# Changing a minibinder against a thioesterase domain

## The starting design

The starting design was a helical minibinder of 89 residues, set against several strands and a loop of a thioesterase domain-containing protein from Sphingomonadales. All structures and effects on binding described here were computed, and none has been tested by experiment.

Target sequence: MADVSQPAQRREHPDYPGWIDAAFGEAEHYNRAVIGTLLIRRDSPQVARLRMIPEERHKNQYGVVHGGAILGLIDIAGFAGATELTDGAFPGGVTIELTNHFVGSADPEQPLDATVEVIRETGKMVFVRGTVEQDGAILGSWSSILRKVSAR

Starting binder: GLSPKQEALLDFLEKISPSQRDAIVANYDIFAEAMKDDDEDDLVIAAIPQYKYLLDTKGMSPEDAKAAMKKLIESGEVTPEGQKEKAKQ

Structure prediction before any mutation:
Amino acid sequence: MADVSQPAQRREHPDYPGWIDAAFGEAEHYNRAVIGTLLIRRDSPQVARLRMIPEERHKNQYGVVHGGAILGLIDIAGFAGATELTDGAFPGGVTIELTNHFVGSADPEQPLDATVEVIRETGKMVFVRGTVEQDGAILGSWSSILRKVSAR
Amino acid sequence: GLSPKQEALLDFLEKISPSQRDAIVANYDIFAEAMKDDDEDDLVIAAIPQYKYLLDTKGMSPEDAKAAMKKLIESGEVTPEGQKEKAKQ
Repeated sequence: MADVSQPAQRREHPDYPGWIDAAFGEAEHYNRAVIGTLLIRRDSPQVARLRMIPEERHKNQYGVVHGGAILGLIDIAGFAGATELTDGAFPGGVTIELTNHFVGSADPEQPLDATVEVIRETGKMVFVRGTVEQDGAILGSWSSILRKVSAR
Repeated sequence: GLSPKQEALLDFLEKISPSQRDAIVANYDIFAEAMKDDDEDDLVIAAIPQYKYLLDTKGMSPEDAKAAMKKLIESGEVTPEGQKEKAKQ
């Protein structure tokens, strides 16, 4: 009997070969309603990549992707990446620290990526880091500390 | 030669960001308590800048540096933040 709560997110995206649909949660909640399209793939055994497709609502007044949207992508990437890189063993968690160094603007006409690497997992914490990337350019360098939730 | 556990500790110290290290140090008691039951308290101790000084400048092994750090913290000679003790002097 399949566990509907987890496998539903494992489908290859019909419009993005090689990517898995990573959008999850209720339609009116942050991930789907604010970020929208989310894709994930594994670049290597140690690195995952979470991709968003920027839309008009993600722009700031200067026409580039808003820094808040970038931080939203990064926050989701920590959790999605930890799940992907542990083959689903990560039980979920809450962000207790998140930092990004913004070093370039993101073009809203191109996909926007956050790479994720797990630096260390302890009994109660996960330490992650990565980059914000677009079309081969590094736009940010980020890190985060997650506190695991109790296993159900 | 270093043990696998000591190699993993040094790898962690090489990879953590300054902001992750600062978060551990500023919230030392919370992190120390969270990691105590998993025998991972050496990660929290190692984030304190004095630990790296003991390794790099004094040439201590990771095990000896950890033991020295515990004594310094217990005696009050080192606080994880460091600044509050200096204000008294």

On the binder's first helix, F12 rested against target R120 and F127. On the second, Q20 hydrogen-bonded to the target backbone at V128 and S144, while I24, F31 and M35 covered a nonpolar patch formed by target I96, M125, F127 and I145. Binder D38 and E40 reached the target loop at G123.

Each variant was made from the best design so far, the incumbent, and compared with it. All changes were in the binder, and residues numbered above 89 belong to the target.

## S19→K, A34→Q and E40→Y

Together, S19→K, A34→Q and E40→Y gave a much poorer predicted binder, with no reliable placement on the target. S19 had hydrogen-bonded to target E97 and S143, and E40 to the backbone of G123, while A34 had only grazed the surface. Larger side chains may have disrupted those bonds, but no single change could be blamed.

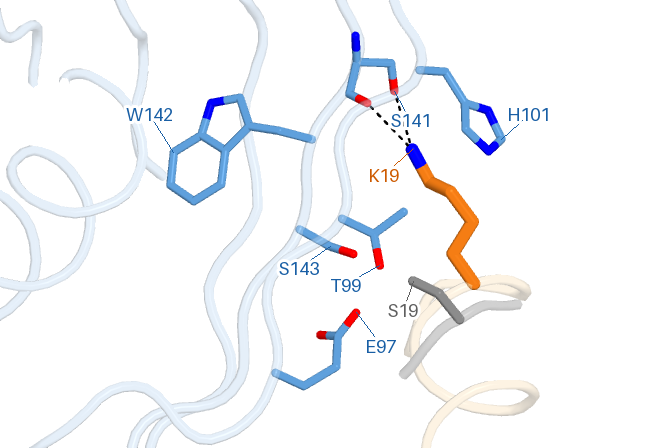
S19→K near target E97, T99, H101 and S143, with the old side chain gray, the new one orange and target residues blue. The close-ups each come from a single predicted structure, whose polar contacts are dashed; the text follows the consensus of the predictions, so the two can differ.

## D11→E and V44→Y

The variant with D11→E and V44→Y came out ahead in the prediction and became the incumbent. Position 11 had no lasting target contact with either residue. V44 had none either, but Y44 lay against target R120 and T122 and hydrogen-bonded to R120. Tyrosine's longer reach, flat ring and hydroxyl suit an arginine neighbor and plausibly explain the gain, although it was not tried alone. Elsewhere, binder S19 switched its hydrogen bond from target S143 to H101.

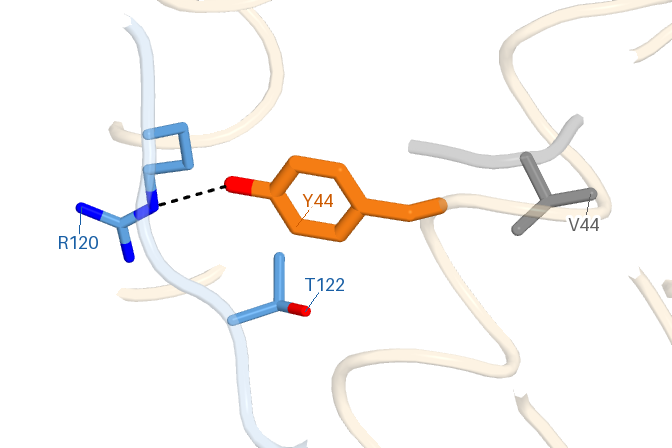
V44→Y with target R120 and T122.

## K15→Q, Q50→Y and A67→K

Combining K15→Q, Q50→Y and A67→K was predicted to weaken binding greatly. K15 had touched target I119 and made a backbone hydrogen bond to R129, whereas positions 50 and 67 had no steady target partners. No dependable complex emerged to show which change mattered.

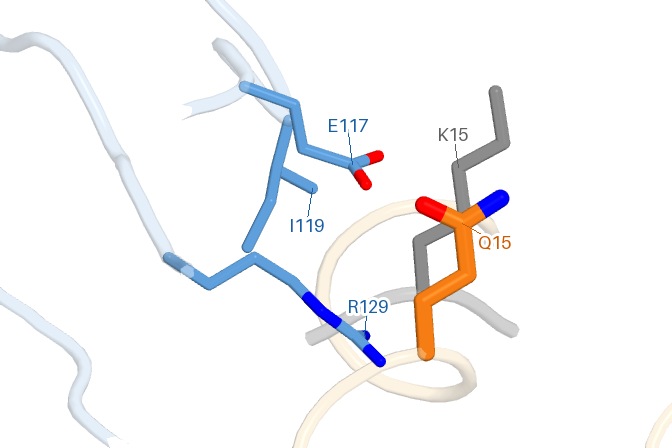
K15→Q, with the variant laid onto the earlier design's pose, near target E117, I119 and R129.

## K15→Q and Y51→K

Paired with Y51→K, K15→Q came out far behind in the prediction, and the binder's position was again uncertain. Y51 had made no stable target contact. The shared change at position 15 was a possible cause, but so were its different companions.

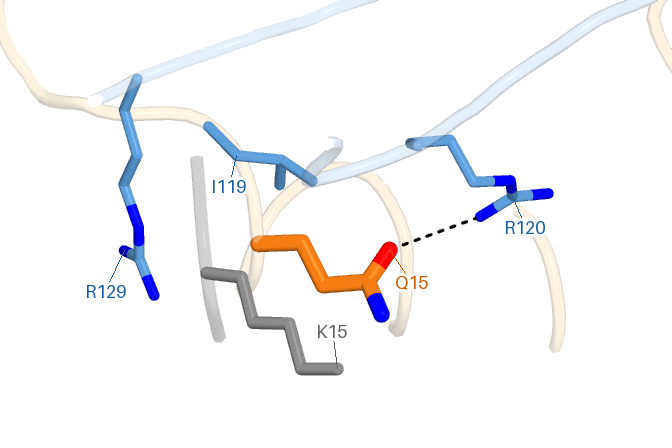
K15→Q beside target I119, R120 and R129.

## A67→K and A68→V

A67→K with A68→V was computed to be strongly unfavorable. Neither position, both on the fourth helix, engaged the target before or after. Contacts shifted elsewhere: binder E40 lost its hydrogen bond to target G123 as D38 gained one, and S19 lost its bond to H101. Replacing small, helix-favoring alanines may have disturbed the binder's own packing.

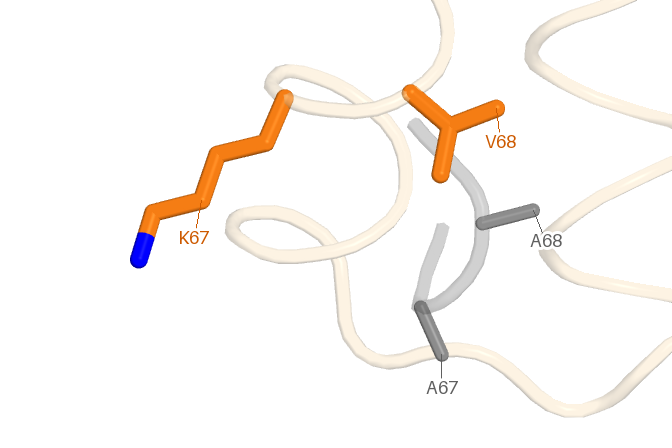
A67→K and A68→V, with the old binder laid onto the new pose and no target residue close enough to draw.

## F12→K, D38→Q and D41→E

The changes F12→K, D38→Q and D41→E produced a far poorer predicted binder that lacked a credible pose. F12 had nestled against target I119, R120 and F127, D38 had touched K124, and D41 had hydrogen-bonded to T122 and the backbone of G123 and K124. Lysine would put a positive charge beside an arginine, and glutamate might overshoot the loop that aspartate fitted.

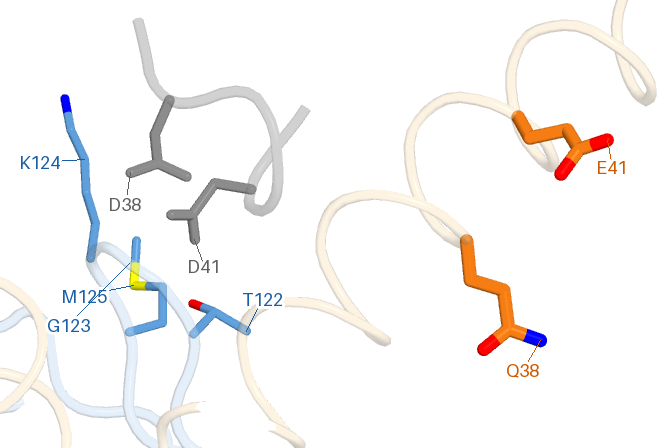
D41→E and D38→Q, with the variant laid onto the earlier design's pose, near target T122 through M125.

## F12→M and S19→V

F12→M and S19→V were predicted to weaken binding sharply, leaving the complex ill defined. Methionine kept position 12 nonpolar but gave up the ring. Valine could not reproduce the hydrogen bond from S19 to target H101. Either loss could have contributed.

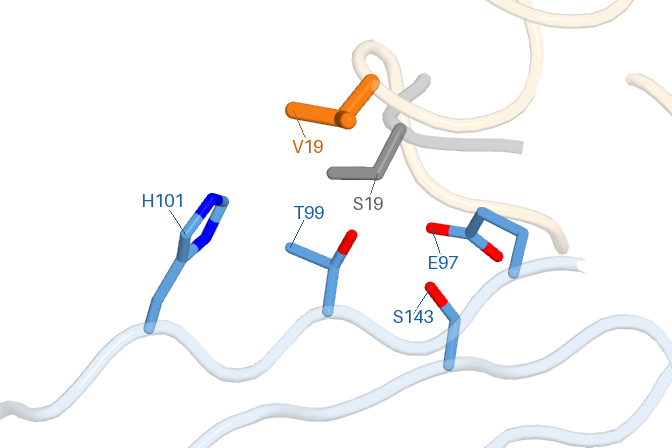
S19→V among target E97, T99, H101 and S143.

## F12→V and K36→D

With F12→V and K36→D, the design fell far behind in the prediction and could not be placed reliably. Valine was probably too short to span target I119, R120 and F127. K36 had bonded to target K124 through its backbone, which aspartate retains, although the charge reversal could have had other effects.

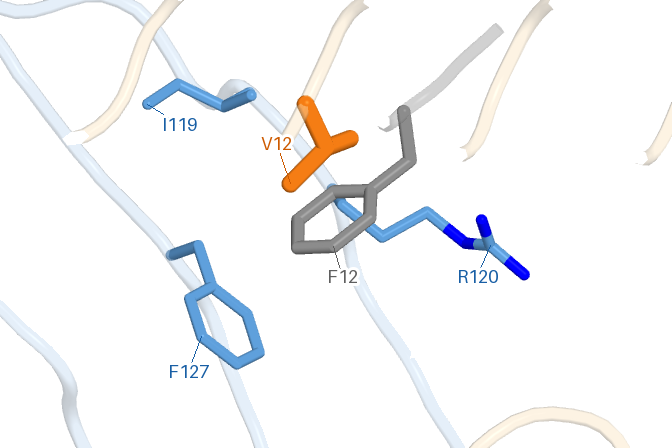
F12→V with target I119, R120 and F127.

## F12→W, A23→N and D41→T

The combination of F12→W, A23→N and D41→T was computed to be highly unfavorable, and no convincing pose resulted. Tryptophan kept position 12 aromatic but enlarged it, and asparagine added bulk where A23 had met target E97. Threonine removed the carboxylate that had held the target loop. Both crowding and lost hydrogen bonds were possible causes.

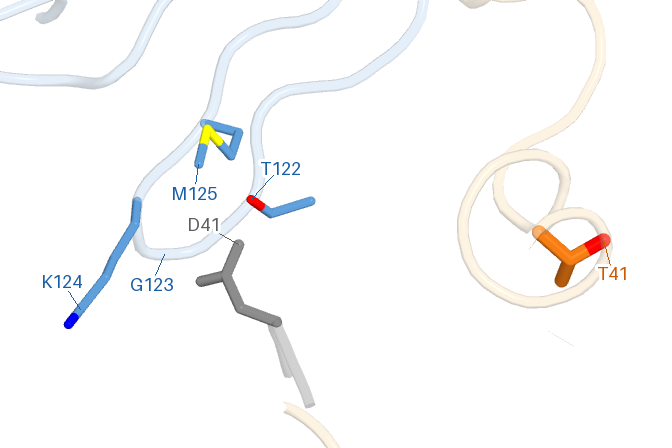
D41→T, with the variant laid onto the earlier design's pose, beside target T122 through M125.

## F12→M and Y44→L

Introducing F12→M and Y44→L made a much poorer predicted binder with no settled orientation. Both original rings had lain against target R120, and Y44 had also hydrogen-bonded to it. The result was consistent with this arginine preferring flat, aromatic neighbors.

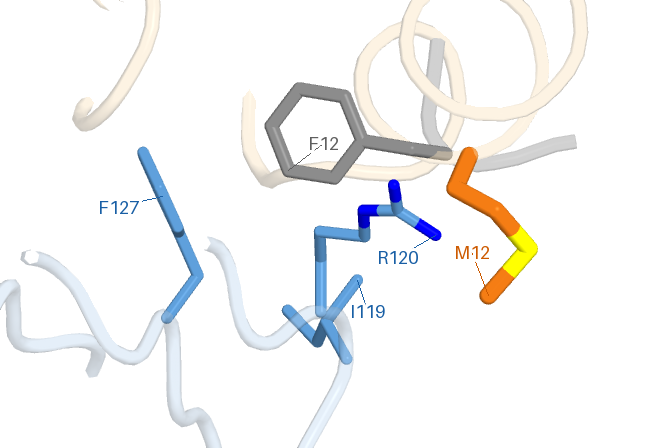
F12→M near target I119, R120 and F127.

## Q20→D and E40→F

Q20→D together with E40→F was predicted to weaken binding severely, and the pose became unreliable. Q20 had reached past target F127, S143 and I145 to the backbone of V128 and S144. Aspartate is shorter, and its side chain lacks the amide's hydrogen-bond donor. Phenylalanine could replace neither E40's salt bridge with target R120 nor its bond to G123, so both sites may have suffered.

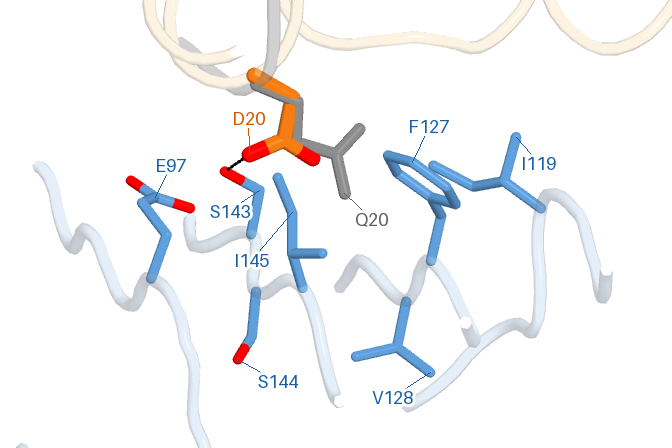
Q20→D amid target F127, V128, S143, S144 and I145.

## K15→Y and D41→N

The variant carrying K15→Y and D41→N came out far behind in the prediction, without a trustworthy pose. Asparagine resembles aspartate in shape but lacks its charge, which may matter beside target K124 and the loop's backbone amides. A bulky tyrosine near target I119 was another possible cause.

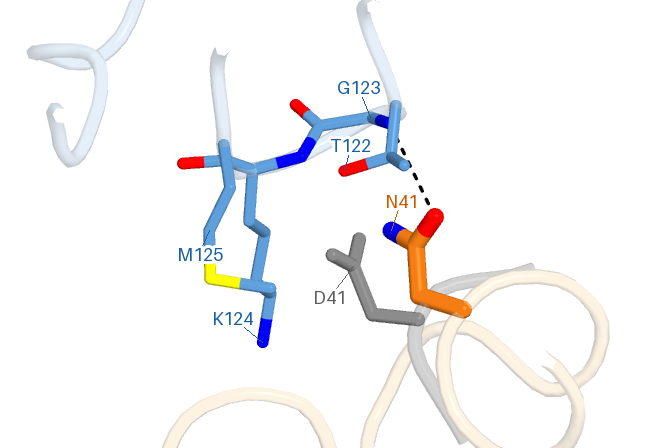
D41→N with target T122, G123, K124 and M125.

## F31→W and D41→V

F31→W plus D41→V was computed to be very unfavorable. W31 kept the contacts with target I96 and I145 and added M125. V41, however, lost hold of the target loop, and the hydrogen bonds from binder K36 and E40 to that loop also disappeared. Losing this polar network was the likelier cause, since valine's side chain cannot hydrogen-bond.

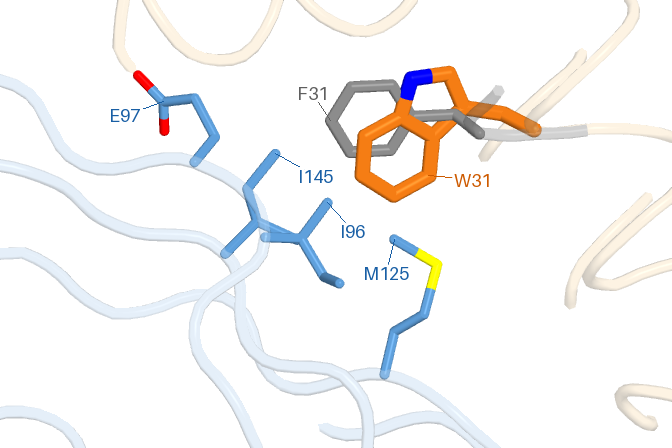
F31→W near target I96, E97, M125 and I145.

## K15→Q, R21→F and A34→E

The set K15→Q, R21→F and A34→E was predicted to strengthen binding, and all three changes joined E11 and Y44 in the incumbent. Where A34 had scarcely reached the target, E34 lay against R147 and formed a salt bridge with it. This pairing of opposite charges was the most evident explanation, though it was not isolated. Position 21 had no steady contact before or after.

Q15 lost its contact with target I119 but kept the backbone bond to R129. Glutamine was therefore acceptable here, and was unlikely to explain the earlier losses by itself.

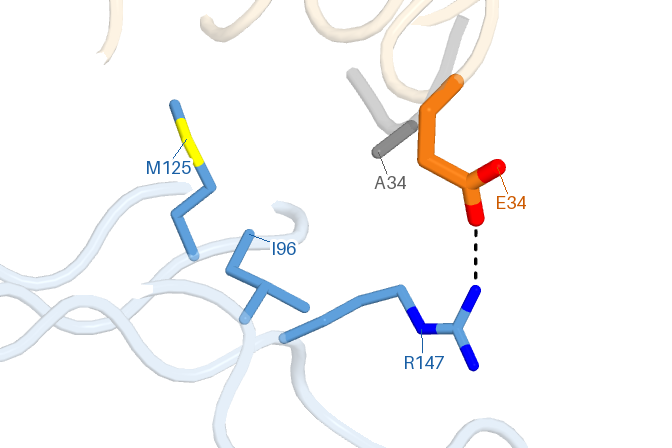
A34→E with target I96, M125 and R147.

## F12→Y and Q20→F

F12→Y and Q20→F yielded a far poorer predicted binder whose placement was unresolved. Tyrosine added a hydroxyl to a ring that had sat against target I119, R120 and F127. Phenylalanine at position 20 removed the amide that bonded to the target backbone, which seemed the more disruptive change chemically.

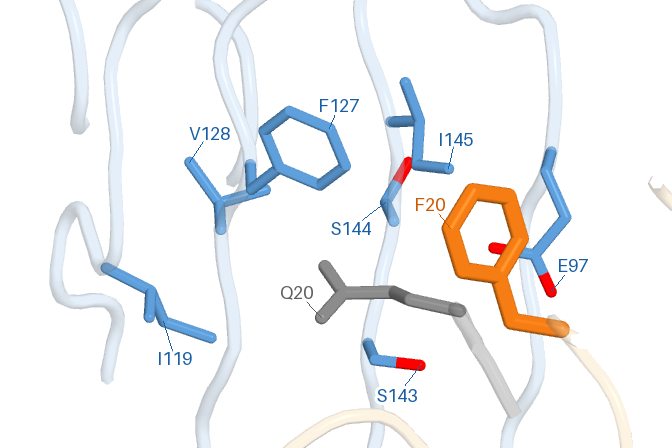
Q20→F among target F127, V128, S143, S144 and I145.

## Q50→Y, A68→V and K86→I

With Q50→Y, A68→V and K86→I, the variant came out far behind in the prediction. None of these positions steadily touched the target in either design, and the only contact lost was between binder Q20 and target F127. The contacts did not explain so large an effect.

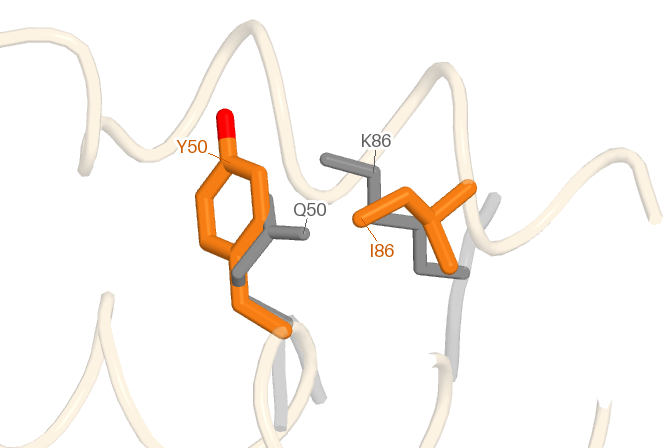
Q50→Y and K86→I, with no target residue near enough to draw.

## P49→L and Y51→K

P49→L and Y51→K gave a better predicted binder, and both were carried forward. Neither position engaged the target before or after. Elsewhere, binder F31 gained contact with target M125 and D38 with G123, while F12 lost I119. Removing a proline may have helped the third helix, but the contacts gave no clear explanation. Y51→K had earlier belonged to a losing variant, a reminder that a group's outcome does not judge each member.

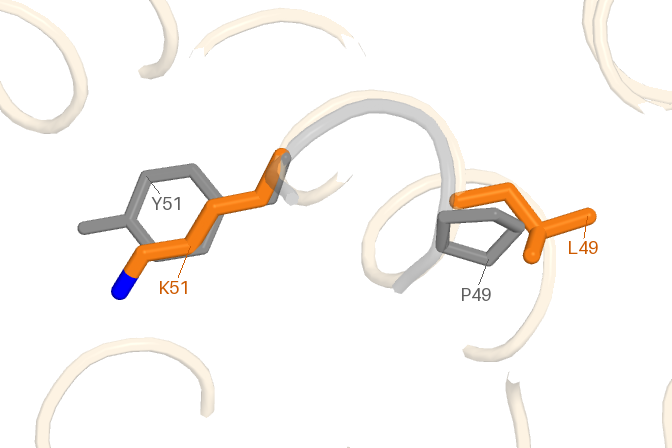
P49→L and Y51→K, with no target residue within drawing range.

## A23→V and E40→R

A23→V combined with E40→R was computed to be strongly unfavorable, so the incumbent stayed. V23 touched target E97 as alanine had. R40 only brushed the loop, losing the salt bridge with target R120 and the hydrogen bond to G123. Placing a positive charge near R120 probably accounted for much of the loss.

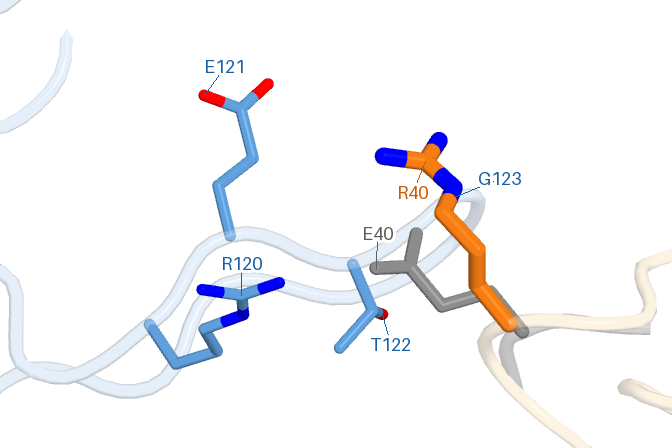
E40→R beside target R120, E121, T122 and G123.

## The final design

The best design carried D11→E, K15→Q, R21→F, A34→E, V44→Y, P49→L and Y51→K. It was a far better predicted binder than the starting design, and its interface was modeled with confidence.

Final binder: GLSPKQEALLEFLEQISPSQFDAIVANYDIFAEEMKDDDEDDLYIAAILQKKYLLDTKGMSPEDAKAAMKKLIESGEVTPEGQKEKAKQ

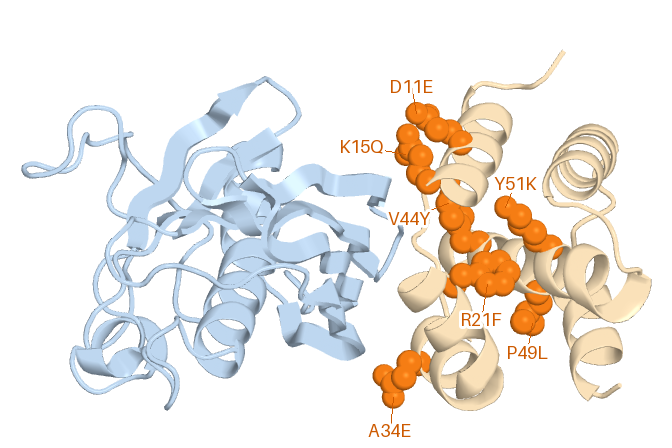
The whole final complex, with the target pale blue, the binder pale orange and side chains that differ from the start as orange spheres.

## What this target wants from a binder

Across the target's strands, the predictions favor nonpolar side chains at binder positions 16, 24, 31 and 35, covering target I96, M125, F127 and I145. Beside them, they favor a glutamine at 20 to reach the target backbone, and small hydroxyl residues at 17 and 19 near target S143. A glutamate at 34 may help near target R147, although that salt bridge was not among the final model's contacts.

Around target R120, the favored arrangement is phenylalanine at 12, tyrosine at 44 and glutamate at 40, supplying flat rings and an opposite charge. The target loop from T122 to K124 is best matched by aspartate at 41.

The predictions argue against replacing binder F12, S19, Q20, E40 or D41, since every variant that did so fell far behind, even when the substitution was conservative. Variants that enlarged Q50, A67 or A68 also fared badly, so positions without target contacts cannot be assumed free to change. Because changes always came in groups, these preferences for individual positions remain inferences.